Designing a nanobody against a cyanobacterial anti-sigma regulatory factor

A glutamate sits on a helix beside alanine and isoleucine, a negative charge next to a hydrophobic surface. It belongs to the target, an anti-sigma regulatory factor from Cyanophyceae, whose largely helical site also includes arginines and a short stretch of loop.

Target sequence: MPKHYHLSVNSDLNNLPKVLDWFQQLHPTRVAEQEWLECQIALAEGFTNAVSHAHQSLPPTTPIQLELGIELDHVEIRIWDQGPTFDLRQYLQHHPTFPSQDMGGGRGLLLINRIADNVQYRRIDNCQNCLSIVKYLSLNEPIH

Starting nanobody: EVQLVESGGGLVQAGGSLRLSCVASGISIENNWLAWYRQPPGNERDWVATIFLDYTNYADSVKGRFTVSRDNAKNTLYLQMNSLEPEDTATYYCWDLDDDIWGQGTLVTVSS

Every structure and binding effect described here is predicted by computation, and none has been measured at the bench. Residues are numbered sequentially along each chain, not by an antibody scheme.

In the starting model, the binder's W33, F52 and Y55 lie against the target's helices, while its acidic CDR3 meets target R107, R114 and the loop. Each candidate makes one or more replacements in the parent sequence, the best binder design so far, and is compared with it. The parent sequence changes only where stated.

1. What does F52T do in CDR2? Prediction: The candidate is a far poorer predicted binder. The binder's F52 rests against target L16, and with threonine the nanobody has no reliable placement. A small, polar side chain probably serves this hydrophobic spot badly.

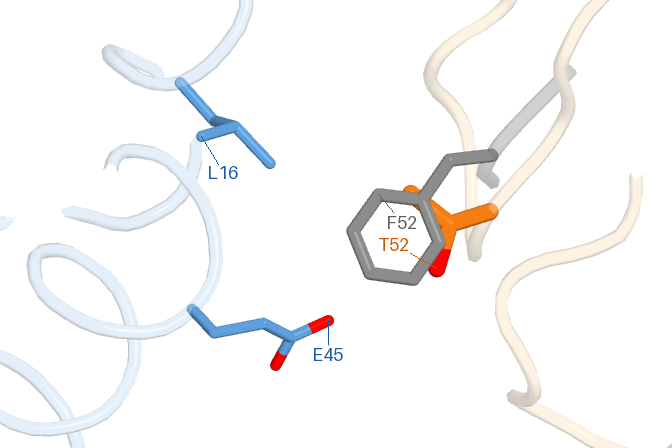
F52T near target L16 and E45, with the old side chain in gray, the new one in orange and target residues in blue. Only one of the repeated predictions is pictured each time, with dashes for its possible hydrogen bonds; the text goes by what most predictions agree on, which may be fewer bonds.

2. How does D99E fare in CDR3? Prediction: It is predicted to be neutral. The binder's D99 forms a hydrogen bond with target Q101 and a salt bridge with target R107. The longer glutamate keeps only the hydrogen bond, and binder D100 comes away from target F98. Neither lost contact seems essential.

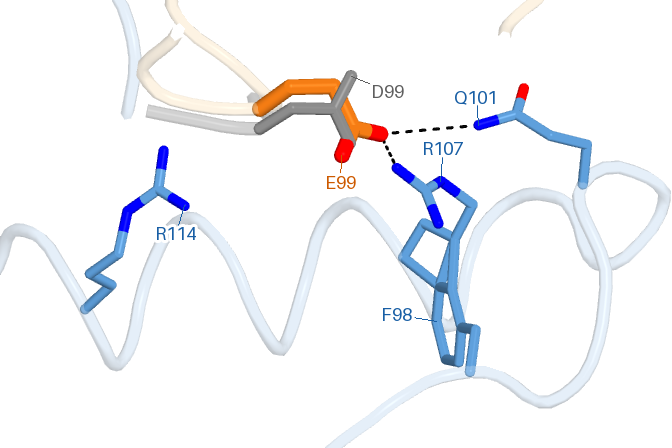
D99E with target F98, Q101, R107 and R114.

3. What follows from pairing Y55H in CDR2 with D98R in CDR3? Prediction: The pair is predicted to be severely damaging. Binder Y55 covers target L20 and Q40, hydrogen-bonding to the latter, and binder D98 pairs with target R107. The candidate yields no convincing complex. Histidine may cover too little surface, or arginine may repel R107, but the effects cannot be separated.

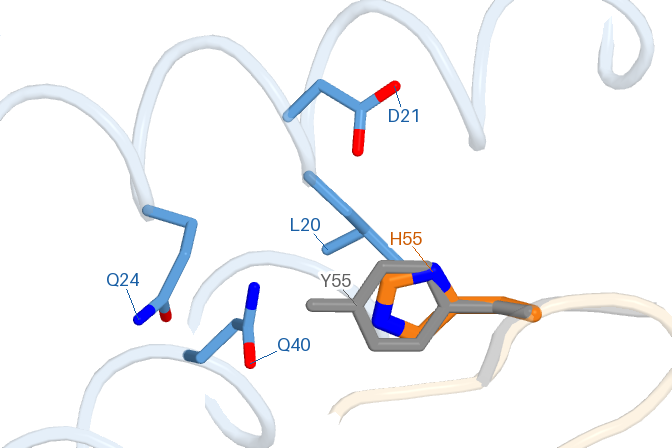
Y55H overlaid on the parent's pose, with target L20, D21, Q24 and Q40.

4. What is the effect of A59E in CDR2? Prediction: Predicted affinity is much lower. The binder's A59 only grazes target E33, and with glutamate the binding arrangement becomes uncertain. Added bulk or repulsion between the acids could be responsible.

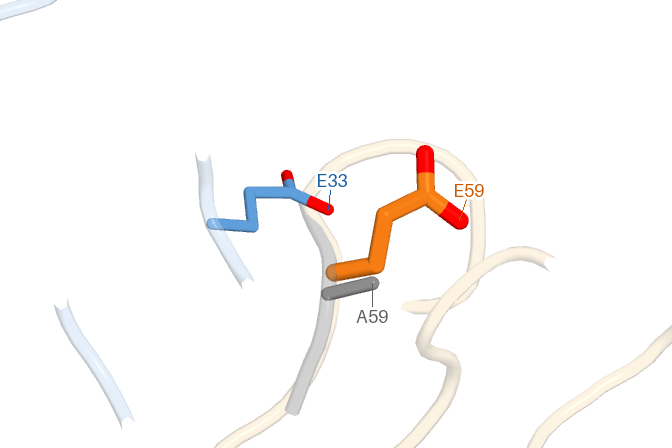
A59E beside target E33.

5. What happens with D98H in CDR3? Prediction: This replacement is predicted to be highly advantageous, and it enters the parent sequence. Binder D98 has a salt bridge to target R107 but sits near the like charge of target E45. Histidine instead hydrogen-bonds to E45, lies against target R107 and L111, and keeps the backbone hydrogen bond to target R114. Binder W33 also gains packing with E45, and binder N57 a hydrogen bond to target Q40. Turning a repulsion into a hydrogen bond plausibly outweighs the lost salt bridge.

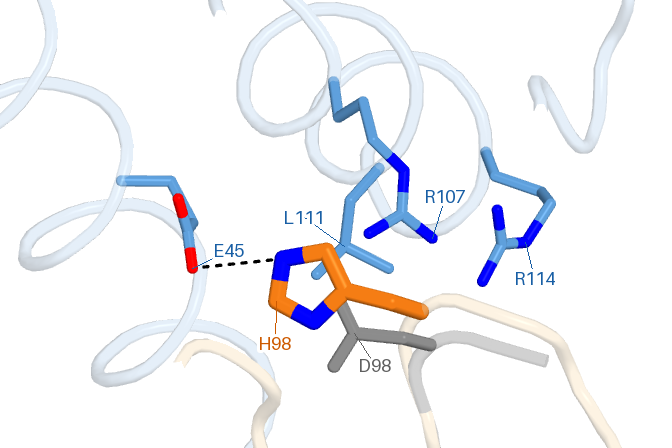
D98H among target E45, R107, L111 and R114.

6. How does the binder respond to I27K in CDR1? Prediction: The replacement is predicted to be strongly deleterious. Binder I27 leans on target Q101, which lysine hardly reaches. Binder D99 loses its salt bridge to target R107, and binder D100 shifts from target F98 to R114. These knock-on changes suggest that isoleucine helps position the binding loops.

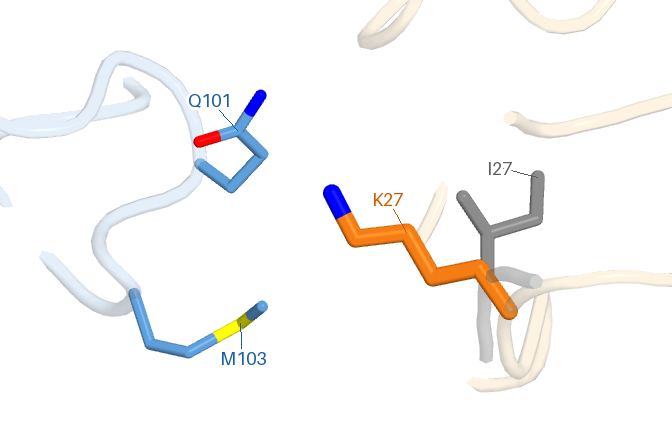
I27K with target Q101 and M103.

7. What do T50S and N57D do together in CDR2? Prediction: They make a much poorer predicted binder. Binder T50 touches target L37, and binder N57 hydrogen-bonds to target Q24 and Q40. The candidate cannot be placed with confidence. Serine removes a methyl group and aspartate removes a hydrogen-bond donor, and either loss might matter.

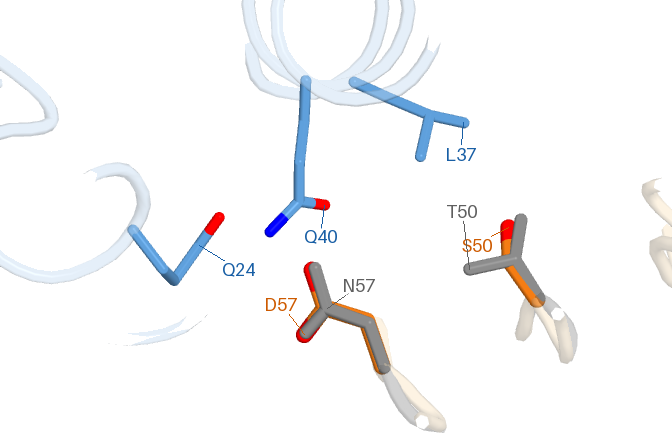
T50S and N57D overlaid on the parent's pose, with target Q24, L37 and Q40.

8. What comes of F52V in CDR2? Prediction: It is predicted to be tolerated, with no clear gain, so phenylalanine stays. Binder F52 now contacts target L16 and A44, whereas valine merely brushes target L16, P17 and L20. Binder I27 and S28 lose contacts with target Q101, and binder W33 loses its hydrogen bond to target E45. New packing may compensate: W33 meets target Q40, and binder L53 and Y55 meet target P17. Valine's greater hydrophobicity could explain the contrast with threonine, although their parent sequences differ.

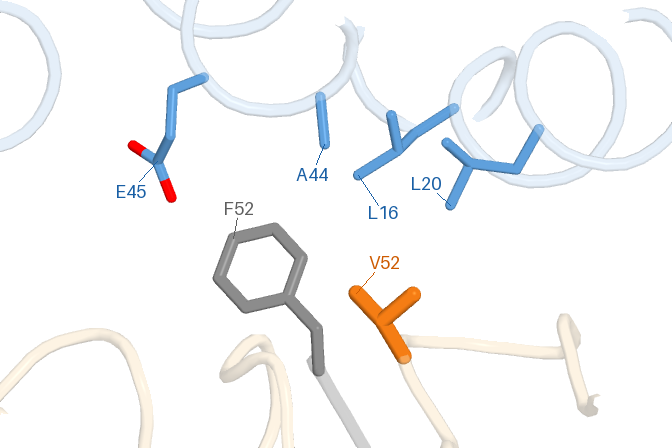
F52V with target L16, L20, A44 and E45.

9. Where does L53I in CDR2 leave the design? Prediction: Predicted affinity is lower. Binder L53 makes glancing contact with target L16, while isoleucine has no consistent partner. Branching nearer the backbone may fit less well, but so faint a contact explains little.

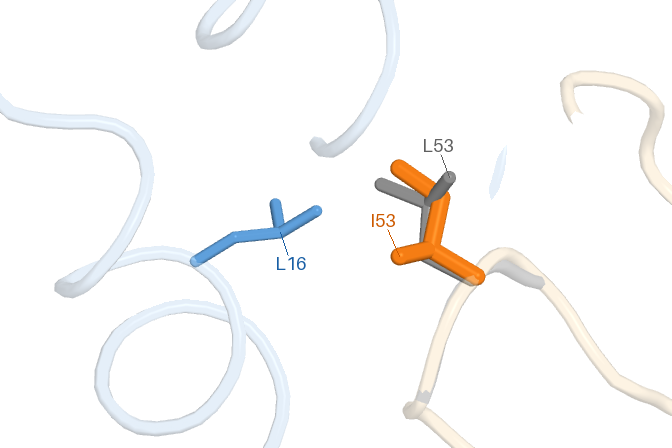
L53I beside target L16.

10. What results from A59R in CDR2 with D99T in CDR3? Prediction: The combination is predicted to be very damaging. Binder A59 skims target E33 and binder D99 pairs with target R107, but the candidate has no dependable binding mode. Candidates with either charge at position 59 fare badly, which hints at a size limit, though D99T may contribute here.

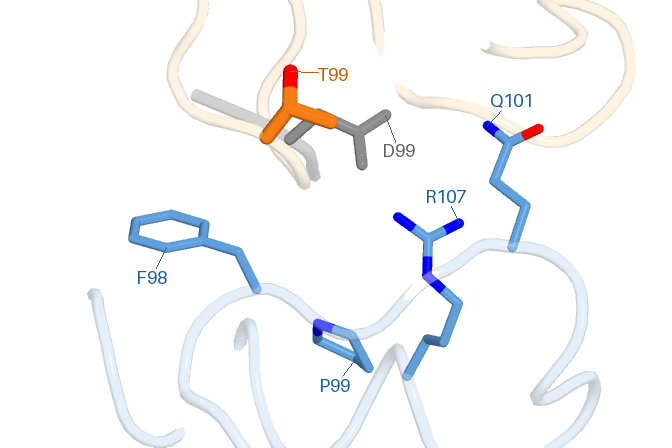
D99T overlaid on the parent's pose, with target F98, P99, Q101 and R107.

11. What does D100G do in CDR3? Prediction: Predicted affinity is far lower. Binder D100 lies against target F98, and with glycine no well-defined complex emerges. Removing the side chain may leave CDR3 too flexible.

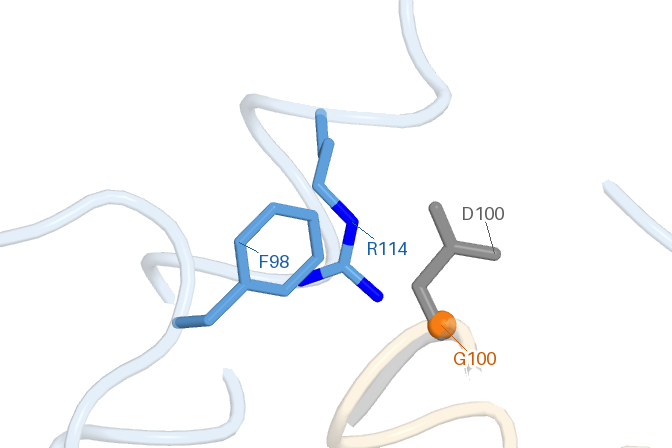
D100G overlaid on the parent's pose, with target F98 and R114.

12. How does D100V fare at the same position? Prediction: It is predicted to be highly deleterious. Valine could in principle take over the contact with target F98, yet the nanobody's placement is again unreliable. Since candidate 2 loses that contact harmlessly, aspartate's charge or its influence on loop shape may be what glycine and valine both lack.

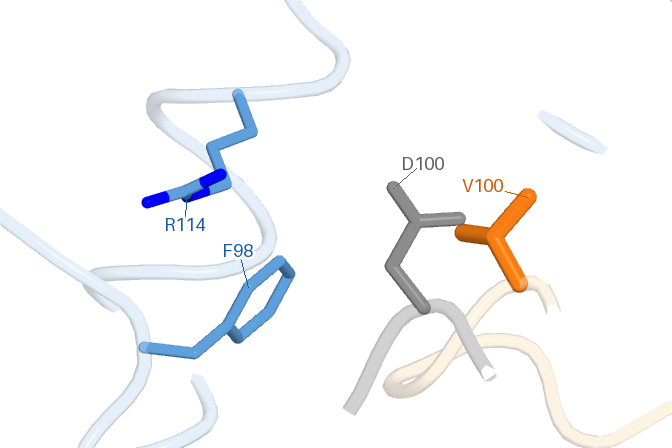
D100V with target F98 and R114.

13. What happens when W33S in CDR1 accompanies D99N in CDR3? Prediction: The result is a far poorer predicted binder. Binder W33 spans target I41, A44 and E45 and hydrogen-bonds to E45, while binder D99 pairs with target R107. The candidate finds no settled position. Losing the broad indole ring is a plausible cause, but neither replacement is tested alone.

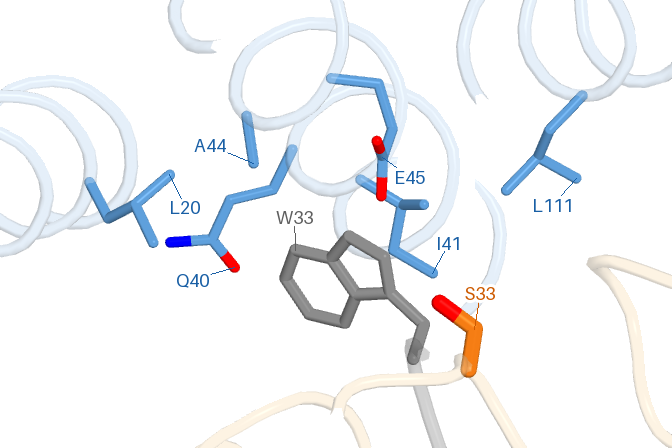
W33S with target L20, Q40, I41, A44, E45 and L111.

14. What is the effect of I27F in CDR1? Prediction: It is predicted to be severely damaging. Like lysine, phenylalanine keeps little of binder I27's contact with target Q101. Candidate 8 sheds that contact without penalty, so it does not explain the result. Isoleucine's shape may instead support CDR1 itself.

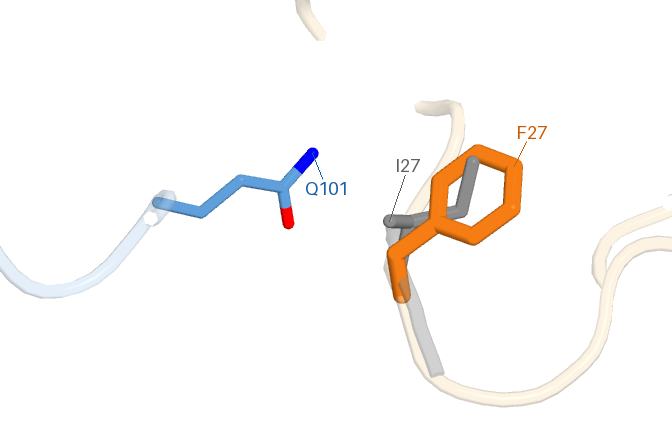
I27F beside target Q101.

15. What follows from N32D in CDR1 with Y55Q in CDR2? Prediction: The pair has much lower predicted affinity. Binder N32 hydrogen-bonds to target R107, and binder Y55 engages target L20 and Q40. No trustworthy complex is modelled for the candidate. Both candidates lacking Y55 do badly, suggesting that its ring matters, although each carries another replacement.

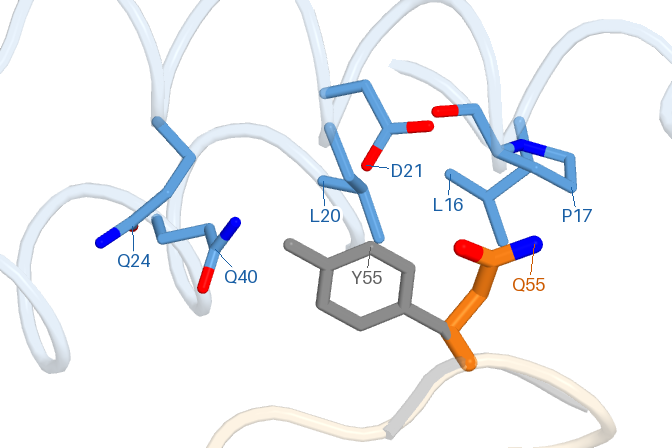
Y55Q overlaid on the parent's pose, with target L16, P17, L20, D21, Q24 and Q40.

16. What do L97P and D99Y do together in CDR3? Prediction: They are predicted to be beneficial, and both join the parent sequence. Binder L97 contacts target I41; proline lies against target L111 and retains the backbone hydrogen bond to target R114. Tyrosine trades the salt bridge with target R107 for packing against target P99. Binder W33 gains target Q40 but releases target E45, which binder F52 now contacts. Binder L53 settles against target L16, and binder I27 leaves target Q101. Proline may stiffen CDR3, and aromatic rings often stack well on prolines, but neither replacement can be credited alone.

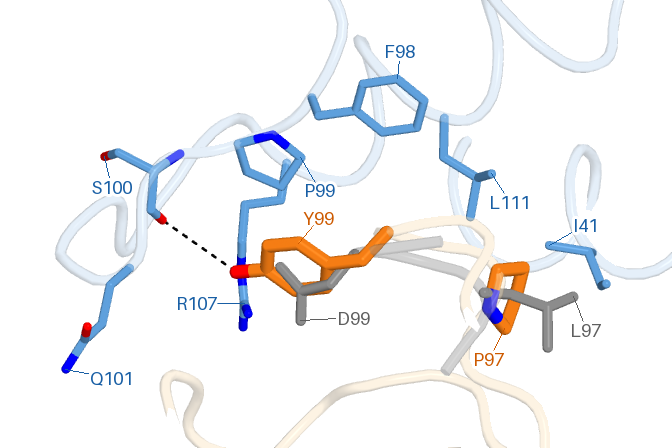
L97P and D99Y with target I41, F98, P99, S100, Q101, R107 and L111.

17. How does the binder respond to F52Y in CDR2? Prediction: Predicted affinity is higher, and the candidate becomes the parent sequence. Tyrosine preserves phenylalanine's contacts with target L16, A44 and E45 and adds hydrogen bonds to target E45 and T48. The gain probably comes from a hydroxyl that reaches the polar edge of this hydrophobic patch.

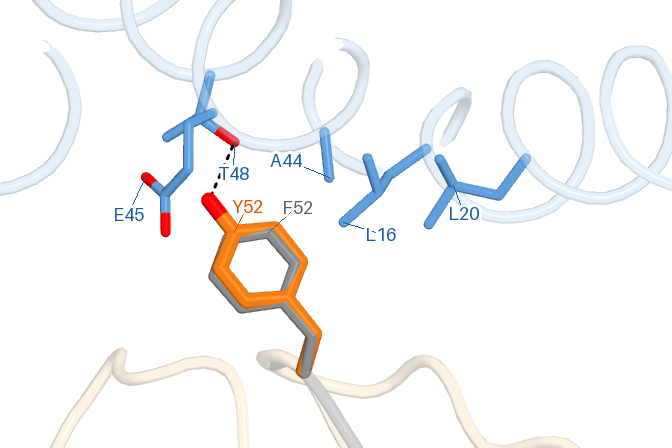
F52Y with target L16, L20, A44, E45 and T48.

18. What comes of N31D in CDR1? Prediction: It is predicted to be neutral and is not kept. Binder N31 scarcely meets target E45, and aspartate makes no lasting target contact, so its charge may simply face solvent. Binder P97 loses a contact with target I41 that it has in the current parent sequence, at no evident cost.

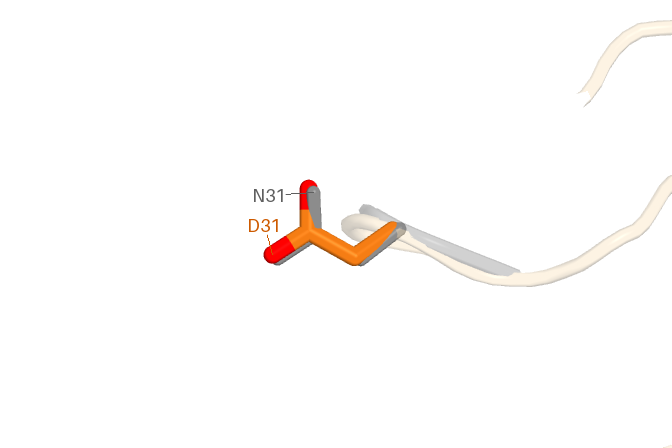
N31D, with no target residue close enough to be drawn.

The best design overall is candidate 17, which carries F52Y, L97P, D98H and D99Y and is a far better predicted binder than the starting nanobody.

Final sequence: EVQLVESGGGLVQAGGSLRLSCVASGISIENNWLAWYRQPPGNERDWVATIYLDYTNYADSVKGRFTVSRDNAKNTLYLQMNSLEPEDTATYYCWDPHYDIWGQGTLVTVSS

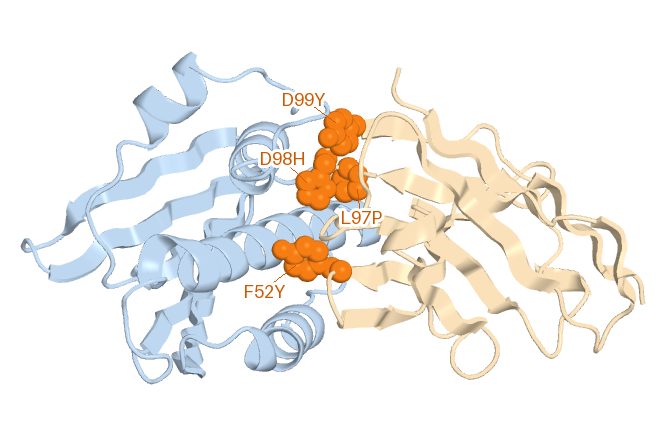
The final complex, with the target in pale blue, the binder in pale orange and side chains that differ from the start as orange spheres.

The predictions favor a binder that covers this target's helices with aromatic rings and offers target E45 hydrogen-bond partners. The clearest evidence is for histidine in place of an acid at binder position 98, and for tyrosine at binder position 52. Around them, binder W33 spreads over target L20, L37, Q40, I41 and A44, while binder L53 and Y55 cover target L16, P17 and L20.

In CDR3, the predictions favor proline at 97 and tyrosine at 99 as a pair, facing target I41, L111 and P99. The target's arginines appear to need no salt bridge: in the final model, R114 hydrogen-bonds to the CDR3 backbone, and R107 to the CDR1 backbone and binder N32.

The predictions also favor keeping the binder's I27, A59 and D100, despite their modest contacts. They argue against threonine at 52, isoleucine at 53 and large charged side chains at 59. Less certainly, because the evidence comes from paired replacements, they discourage shrinking the binder's W33 or Y55, or combining T50S with N57D.